The target is SarZ, a helix-turn-helix transcriptional regulator from Tissierella; the sequence may cover just one domain.

Target sequence: MDAVEFKNQLMDLMRDVSVNMGTTFIPIINKYDLTIIQTQILREIKDNKDHSIGSLAKMMSIQSGNTSSMCKQLEKKGYLQRHRDKSDERVVKIALTDKGLSTIDEIDNTLKERYSSIFSSEDPDNLRAIIFGLQNLKDLLIRMNQV

Starting binder, a 94-residue minibinder: QFSILDLFLAIHNLVAELFMNFIKSSGDPPDLIFFFSFDSDDFEEEYNEYLEEFREDEDDDDDDDDDDDEEIDLNLLFLFAHERFIQASAKAAQ

The two are predicted to dock like this:
């Protein structure tokens, strides 16, 4: 398989995966007036309570100005709060509000309820193969970035 | 500790990263429009409107000439394009 053929097959596959994900995920997050990017921001803050705008931007690989602006929008929606760090006022810290935390938990629970029976019945070898394929792809992308 | 939410978010980021890697190797940003079969005029306008919506107010940021002036925020561009594709495809599949 040459590189053009690999790219085309992978991208066709990823388009199909994206469509199937979207038929479930988009209606769920739209209930909360969230885009996928905004949902990712809230999810990441839930996992790492000590985030700053700078550390979040690095985690998401997005410019810090754009990240700051998106966090301002989420604060206006009541999902997070921003404050300047007392030890270094150049640093803006961020934390989920109770609304932000409950929203992420509700989205996660909705997806879990919808799909838990399918995952319970899925052949574990198929799940391992998916993870293995994604790990191999991640490793390939890392090598490509080092050239 | 598996989360279906985390799976969907990971897929979203993986597509953006794959496309960024392919653009870096080709040096051709328009491949995004071609790959997702967007109308190029509509996509550029929508992305510019998207950027203006969340940069609107303010003023706390300084448009610091460092990063934003010289570089396109490629990951944001591809995340936006991927989400737009998902929304359009889900609508068409109905």
């Amino acid at each position: 398989m040459d590189a053009v053929e690999f790219k085309n097959q992978l991208m066709d596959l990823m388009r199909d995966v994206s469509v199937n994900m979207g038929t479930t995920f988009i209606p769920i997050i739209n209930k909360y007036d969230l885009t996928i990017i905004q949902t990712q921001i809230l999810r990441e803050i839930k996992d790492n309570k000590d985030h700053s705008i700078g550390s979040l931007a690095k985690m998401m690989s997005i410019q810090s100005g754009n990240t700051s602006s998106m966090c301002k929008q989420l604060e206006k929606k009541g999902y997070l709060q921003r404050h300047r760090d007392k030890s270094d006022e150049r640093v803006v810290k961020i934390a989920l509000t109770d609304k932000g935390l409950s929203t992420i938990d509700e989205i996660d629970n909705t997806l879990k309820e919808r799909y838990s029976s399918i995952f319970s019945s899925e052949d574990p070898d198929n799940l391992r193969a998916i993870i293995f394929g994604l790990q191999n792809l991640k490793d390939l992308l890392i090598r490509m970035n080092q050239v | 500790q598996f989360s279906i939410l985390d799976l969907f978010l990971a897929i979203h980021n993986l597509v953006a990263e794959l496309f960024m890697n392919f653009i870096k190797s080709s040096g051709d940003p328009p491949d995004l429009i071609f790959f997702f079969s967007f109308d190029s005029d509509d996509f550029e306008e929508e992305y510019n409107e998207y950027l203006e919506e969340f940069r609107e107010d303010e003023d706390d940021d300084d448009d610091d000439d460092d990063d934003d002036d010289e570089e396109i925020d490629l990951n944001l561009l591809f995340l936006f394009a991927h989400e737009r594709f998902i929304q359009a495809s889900a609508k068409a599949a109905q």

The site is largely helical. Binder helix 1 lies against hydrophobic target residues including Met21, Phe25 and Leu111, helix 3 meets the target's Asn66 to Gln73 stretch, and helix 4 touches Ser18, Ile36 and Ile62. All structures and binding outcomes here come from a prediction model, with nothing measured experimentally.

## Design 1: R55K

R55K, in helix 3, leaves the predicted chance of binding unchanged. Arginine hydrogen-bonds to target Asn66, while lysine keeps the charge but finds no steady partner, so that bond appears dispensable. The starting binder remains the working design.

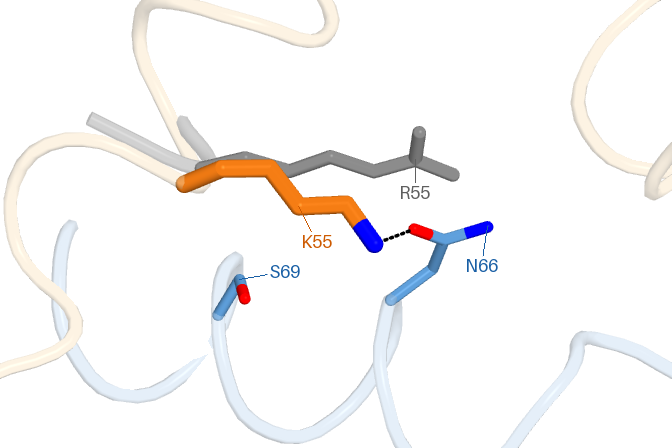
R55K near target Asn66 and Ser69, with the old side chain gray, the new one orange and target residues blue. Only one of the repeated predictions is pictured each time, with dashes for its possible hydrogen bonds; some don't hold up in repeat predictions, and the text doesn't count them.

## Design 2: D6N/L9F/D59E

With D6N/L9F/D59E, the binder is about as likely to bind, by the model. In helix 1, neutral Asn6 gives up the salt bridge to target Arg43, while the larger Phe9 adds Thr39 to leucine's target contacts. Loop position 59 has no stable partner either way. The set is dropped.

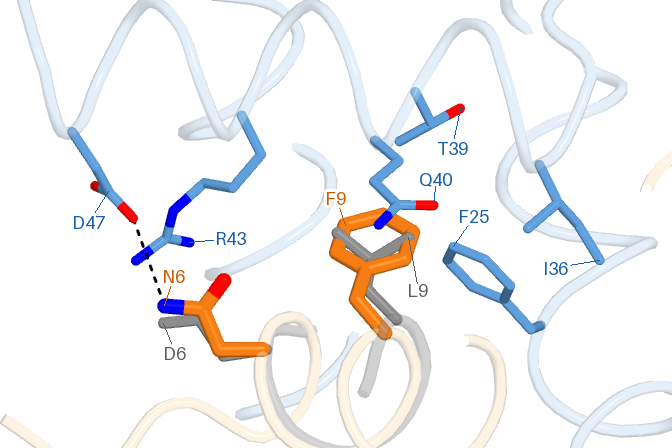
L9F and D6N beside target Phe25, Gln40 and Arg43.

## Design 3: F2W/E83Y/F85L

The model rates F2W/E83Y/F85L less likely to bind. Near the binder's N-terminus, Trp2 still rests on target Phe119. In helix 4, Tyr83 reaches target Ile26 but loses glutamate's hydrogen bond to the Ile36 backbone, and the smaller Leu85 leaves target Ser18. Either loss could contribute; no mutation is isolated or kept.

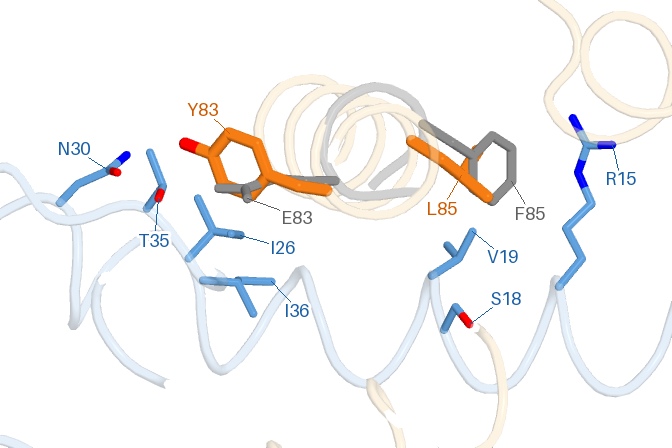
E83Y and F85L among target Ser18, Ile26 and Ile36.

## Design 4: I11L

I11L makes no real difference to predicted binding. This helix 1 isomer swap keeps target Met21 and loses Val17, suggesting that either hydrophobic shape serves. The binder retains Ile11.

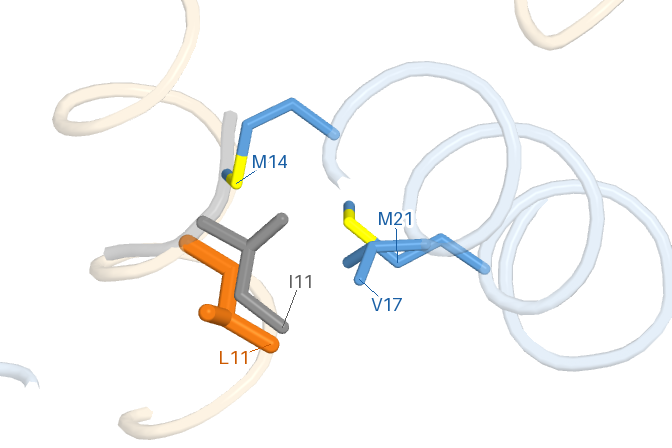
I11L beside target Met14, Val17 and Met21.

## Design 5: F54D

F54D, in helix 3, is no more or less likely to bind, by the model. Phenylalanine lies against target Asn66, Ser69, Met70 and Gln73; aspartate instead touches Lys72 and forms a salt bridge with Lys76. Charge pairing may compensate for the lost packing. The working design stands.

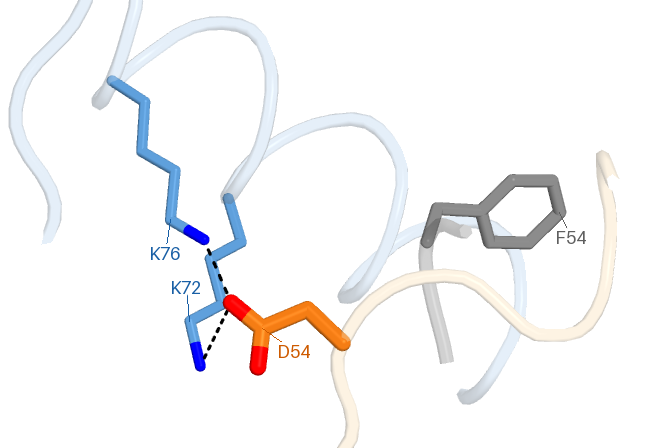
F54D near target Lys72 and Lys76, with the old binder laid onto the new pose.

## Design 6: I4Y/V15L/F85Y

Predicted binding holds level with I4Y/V15L/F85Y. In helix 1, Tyr4 adds target Lys112, Ser116 and a backbone hydrogen bond to Asp108, and Leu15 extends beyond target Met14 to Val17 and Ser18. In helix 4, Tyr85 loses target Ser18. The bulkier set brings no net benefit and is set aside.

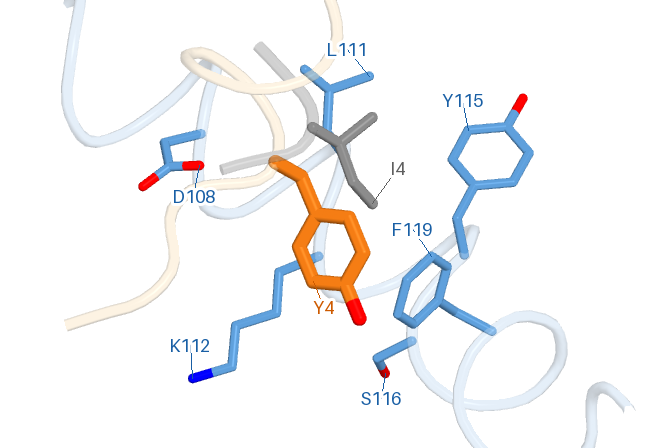
I4Y among target Leu111, Lys112, Tyr115 and Phe119.

## Design 7: L9F/F54L/D57E

L9F/F54L/D57E is more likely to bind, by the model, and becomes the working design. Phe9's ring adds target Ile36 and Thr39 to the contacts with Phe25, Gln40 and Arg43. Leu54 covers less surface than phenylalanine, but its backbone hydrogen-bonds to target Ser69. In the following loop, the longer Glu57 keeps the salt bridge to target Lys76 and also lies along Ser69, Lys72 and Gln73. L9F brought no gain in design 2's combination, and credit cannot be assigned to one mutation.

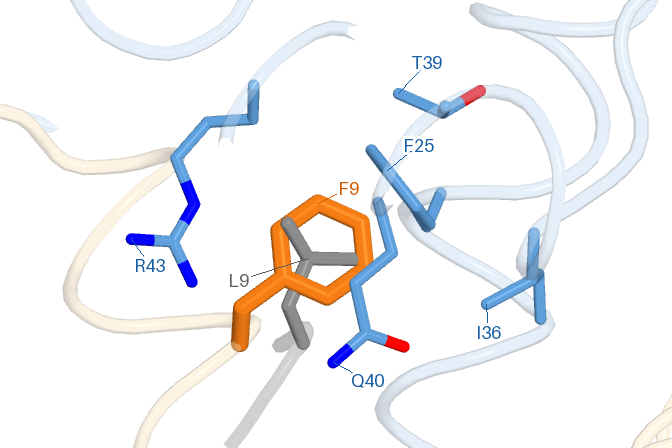
L9F against target Phe25, Ile36, Thr39, Gln40 and Arg43.

## Design 8: L18I/R55L/E70R

Binding becomes less likely, in the model, with L18I/R55L/E70R. Ile18 in helix 1 keeps leucine's partners and adds target Leu10. Position 55 has no steady contact before or after, and Arg70 reverses a loop charge while only grazing target Gln63. These contacts do not explain the decline, and the set is discarded.

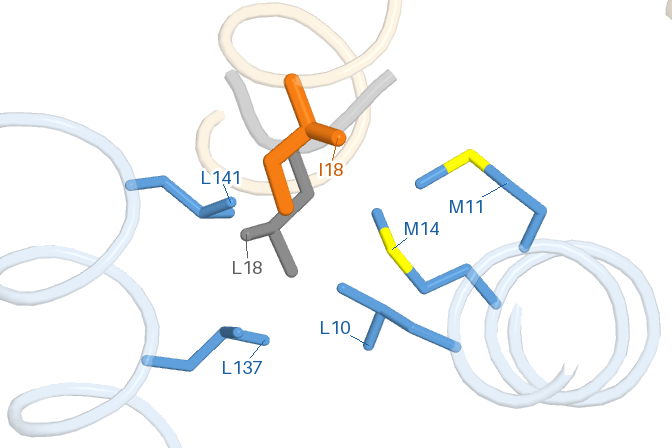
L18I among target Leu10, Met14, Leu137 and Leu141.

## Design 9: L18A

L18A leaves the modelled chance of binding where it was. Alanine keeps target Leu141 but loses Met14 and Leu137. Binder Leu14, a turn away, picks up target Leu137 and Lys138, perhaps compensating. Leu18 stays in the working design.

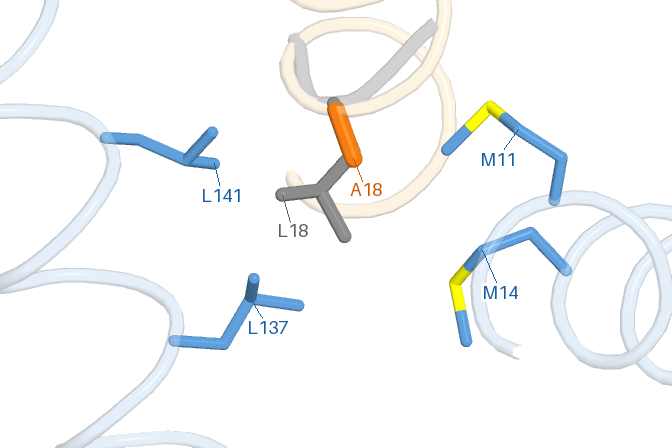
L18A facing target Met14, Leu137 and Leu141.

## Design 10: I4L/D6N/H82Q

For I4L/D6N/H82Q, the prediction scarcely moves. In helix 1, Leu4 keeps the hydrophobic partners but loses target Lys112, and Asn6 again forfeits the Arg43 salt bridge. In helix 4, Gln82 preserves histidine's hydrogen bond to target Ser18, suggesting that an amide can fill this role. Nothing is carried forward.

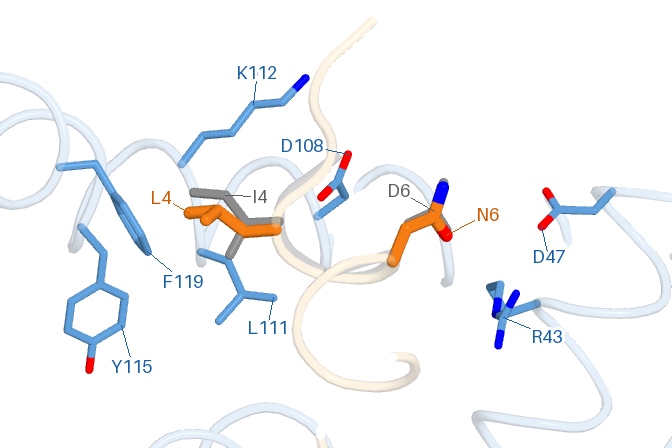
I4L and D6N with target Arg43, Leu111, Tyr115 and Phe119.

## Design 11: F9Y/L18I/E58T

F9Y/L18I/E58T is about equally likely to bind, by the model. Tyr9 keeps the ring's packing and adds hydrogen bonds to the target backbone at Ile36 and Gln40. Ile18 trades target Leu141 for Leu10, and loop position 58 remains peripheral. With no net gain from the added bonds, the working design stands.

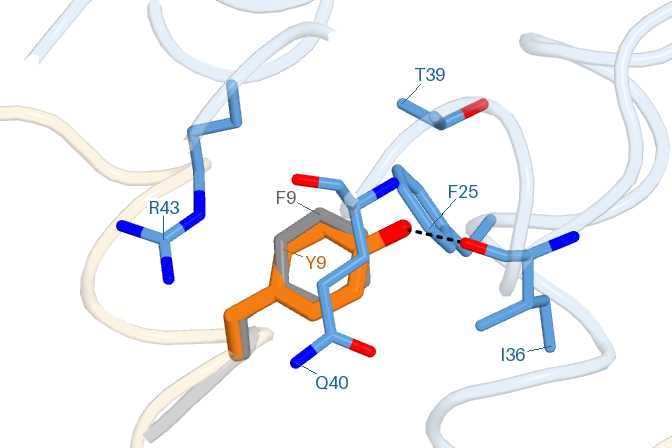
F9Y beside target Phe25, Ile36 and Gln40.

## Design 12: F8R/L54Y/L79Q

The model finds F8R/L54Y/L79Q far less likely to bind. Arg8 hydrogen-bonds to target Thr24 and the Met21 backbone, but puts a charge where helix 1 meets hydrophobic Met21 and Phe25. Tyr54 loses target Met70 and the Ser69 hydrogen bond; in helix 4, Gln79 loses target Ile62. Polar groups on greasy surfaces are a plausible cause, though no mutation is isolated. All are dropped.

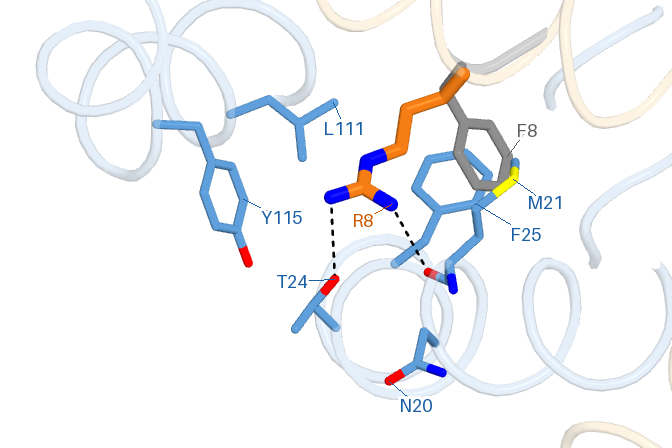
F8R near target Met21, Thr24 and Phe25.

## Design 13: S89R

S89R, late in helix 4, has no clear effect on predicted binding. Both residues touch target Val19, and the added charge finds no partner, consistent with a tolerant edge position. The binder keeps Ser89.

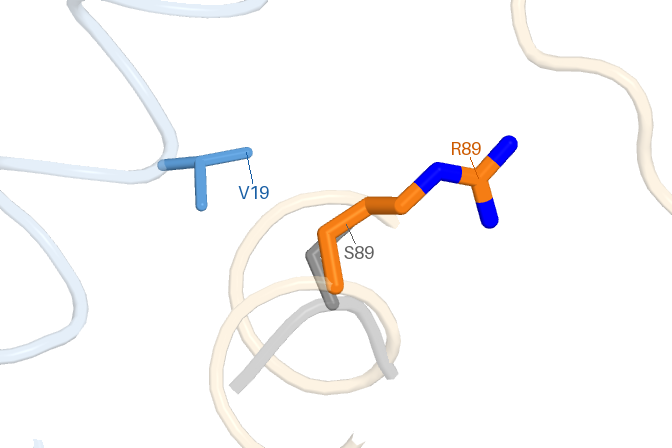
S89R next to target Val19.

## Design 14: N75L

N75L makes the binder less likely to bind, by the model. Asparagine, early in helix 4, hydrogen-bonds to the backbone of target Ser61. Leucine still touches that residue but cannot supply the bond, which probably accounts for the decline. Asn75 is retained.

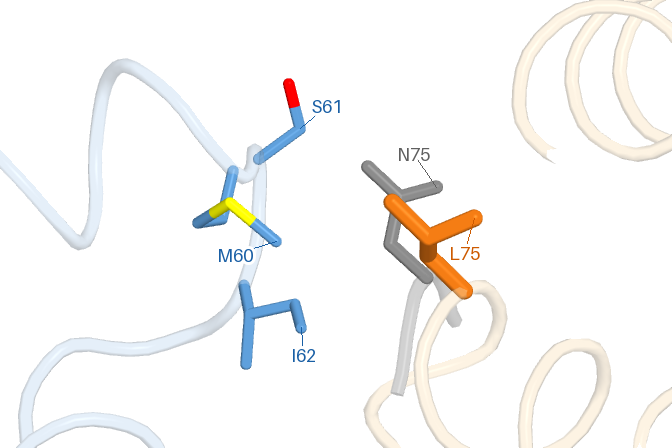
N75L beside target Met60, Ser61 and Ile62.

## Design 15: L5Y/F8M/H12V

The modelled likelihood of binding falls with L5Y/F8M/H12V, all in helix 1. Tyr5 reaches target Thr39 and Arg43 but loses the backbone hydrogen bond to Asp108. Flexible Met8 keeps target Met21 and Phe25 and adds Thr24, while the smaller Val12 exchanges target Ile36 for Met21. The original shapes may fit better, but the effects cannot be separated. The set is dropped.

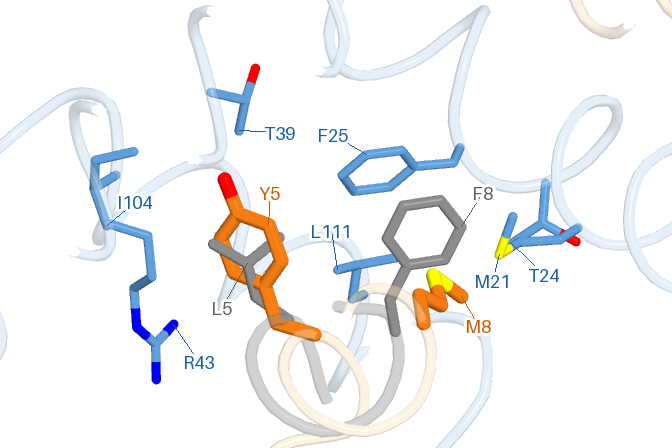
L5Y and F8M around target Met21, Phe25, Arg43 and Leu111.

## Design 16: I23Y

I23Y is more likely to bind, by the model, and becomes the working design. Neither side chain at this helix 1 position steadily touches the target. Elsewhere, binder Ile11 regains target Val17 and binder Gln87 regains Ile26, while some N-terminal contacts disappear. An effect on the binder's own fold is possible, but the contacts leave the gain unexplained.

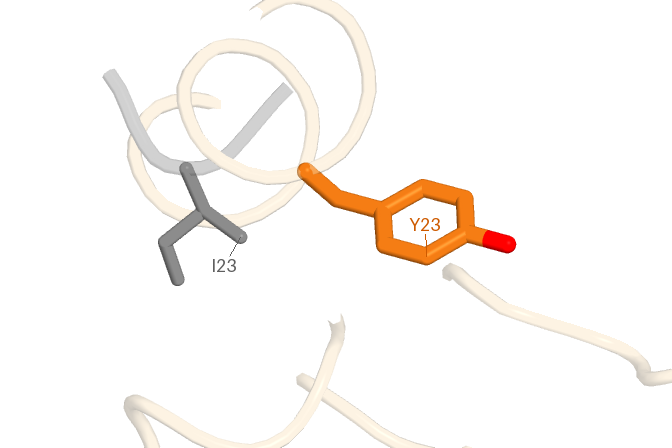
I23Y, with no target residue close enough to be drawn.

## Design 17: D6N

On its own, D6N leaves predicted binding essentially unchanged. Aspartate pairs with target Arg43 but also sits near the like-charged Asp47. Asparagine removes both attraction and repulsion, which may cancel. The working design keeps Asp6.

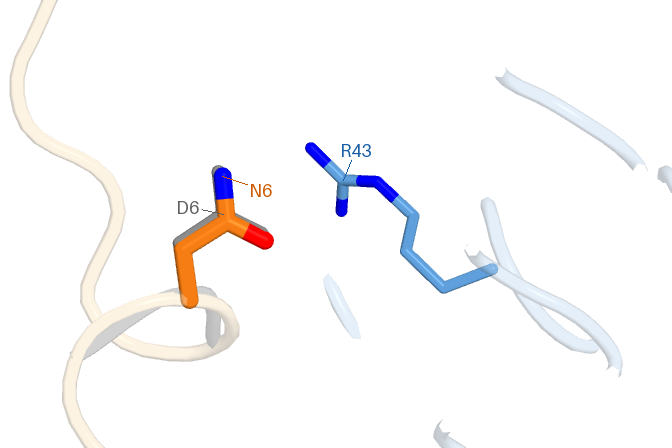
D6N near target Arg43.

## Design 18: D73M

With D73M, the model considers binding less likely. In the loop before helix 4, aspartate lies against target Ile62 and Gln63 and hydrogen-bonds to Asn66 and the Gln63 backbone. Methionine merely brushes Gln63, and binder Glu71 also loses its bond to that residue. Losing this polar network is the probable cost, so Asp73 stays.

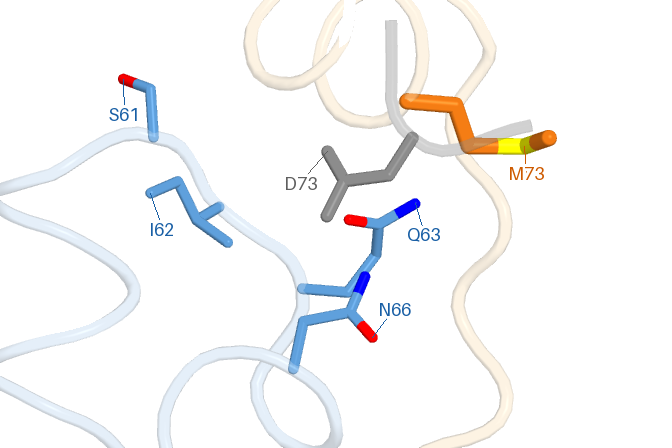
D73M beside target Ile62, Gln63 and Asn66.

## What the predictions favor

The best is design 16, carrying L9F/I23Y/F54L/D57E. By the model, it is far more likely to bind than the starting binder, and its interface is confidently predicted.

Final sequence: QFSILDLFFAIHNLVAELFMNFYKSSGDPPDLIFFFSFDSDDFEEEYNEYLEELREEEDDDDDDDDDDDEEIDLNLLFLFAHERFIQASAKAAQ

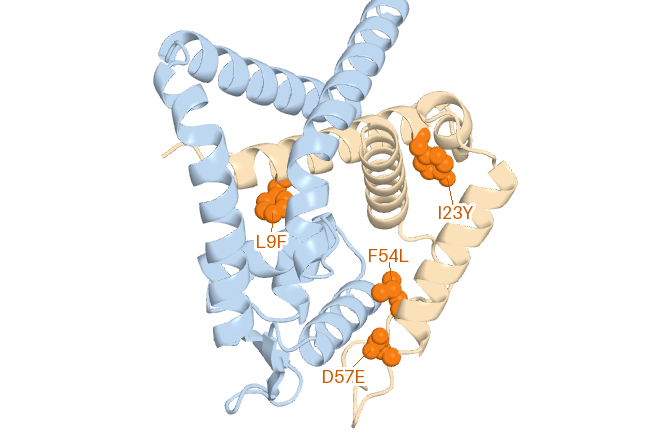
The whole final complex, target pale blue and binder pale orange, with side chains that differ from the start as orange spheres.

The predictions favor a hydrophobic face on binder helix 1, with Ile4, Leu5, Phe8 and an aromatic at 9 covering target Met21, Phe25, Ile36, Leu111 and Phe119. Binder Leu54 and Glu57, gained together with Phe9, suit the target stretch from Ser69 to Lys76, where acidic side chains can pair with lysines. Binder Tyr23 is favored despite lying off the interface.

Around target Ser61 to Asn66, the model prefers short hydrogen-bonding side chains: hydrophobic replacements for binder Asp73 and Asn75 each lower predicted binding. Evidence from combined mutations also cautions against charge at binder position 8, polarity at 79, and replacing Glu83 and Phe85. Binder positions 6, 11, 18, 55 and 89 tolerate the single mutations tried, and extra contacts alone are no assurance of better predicted binding.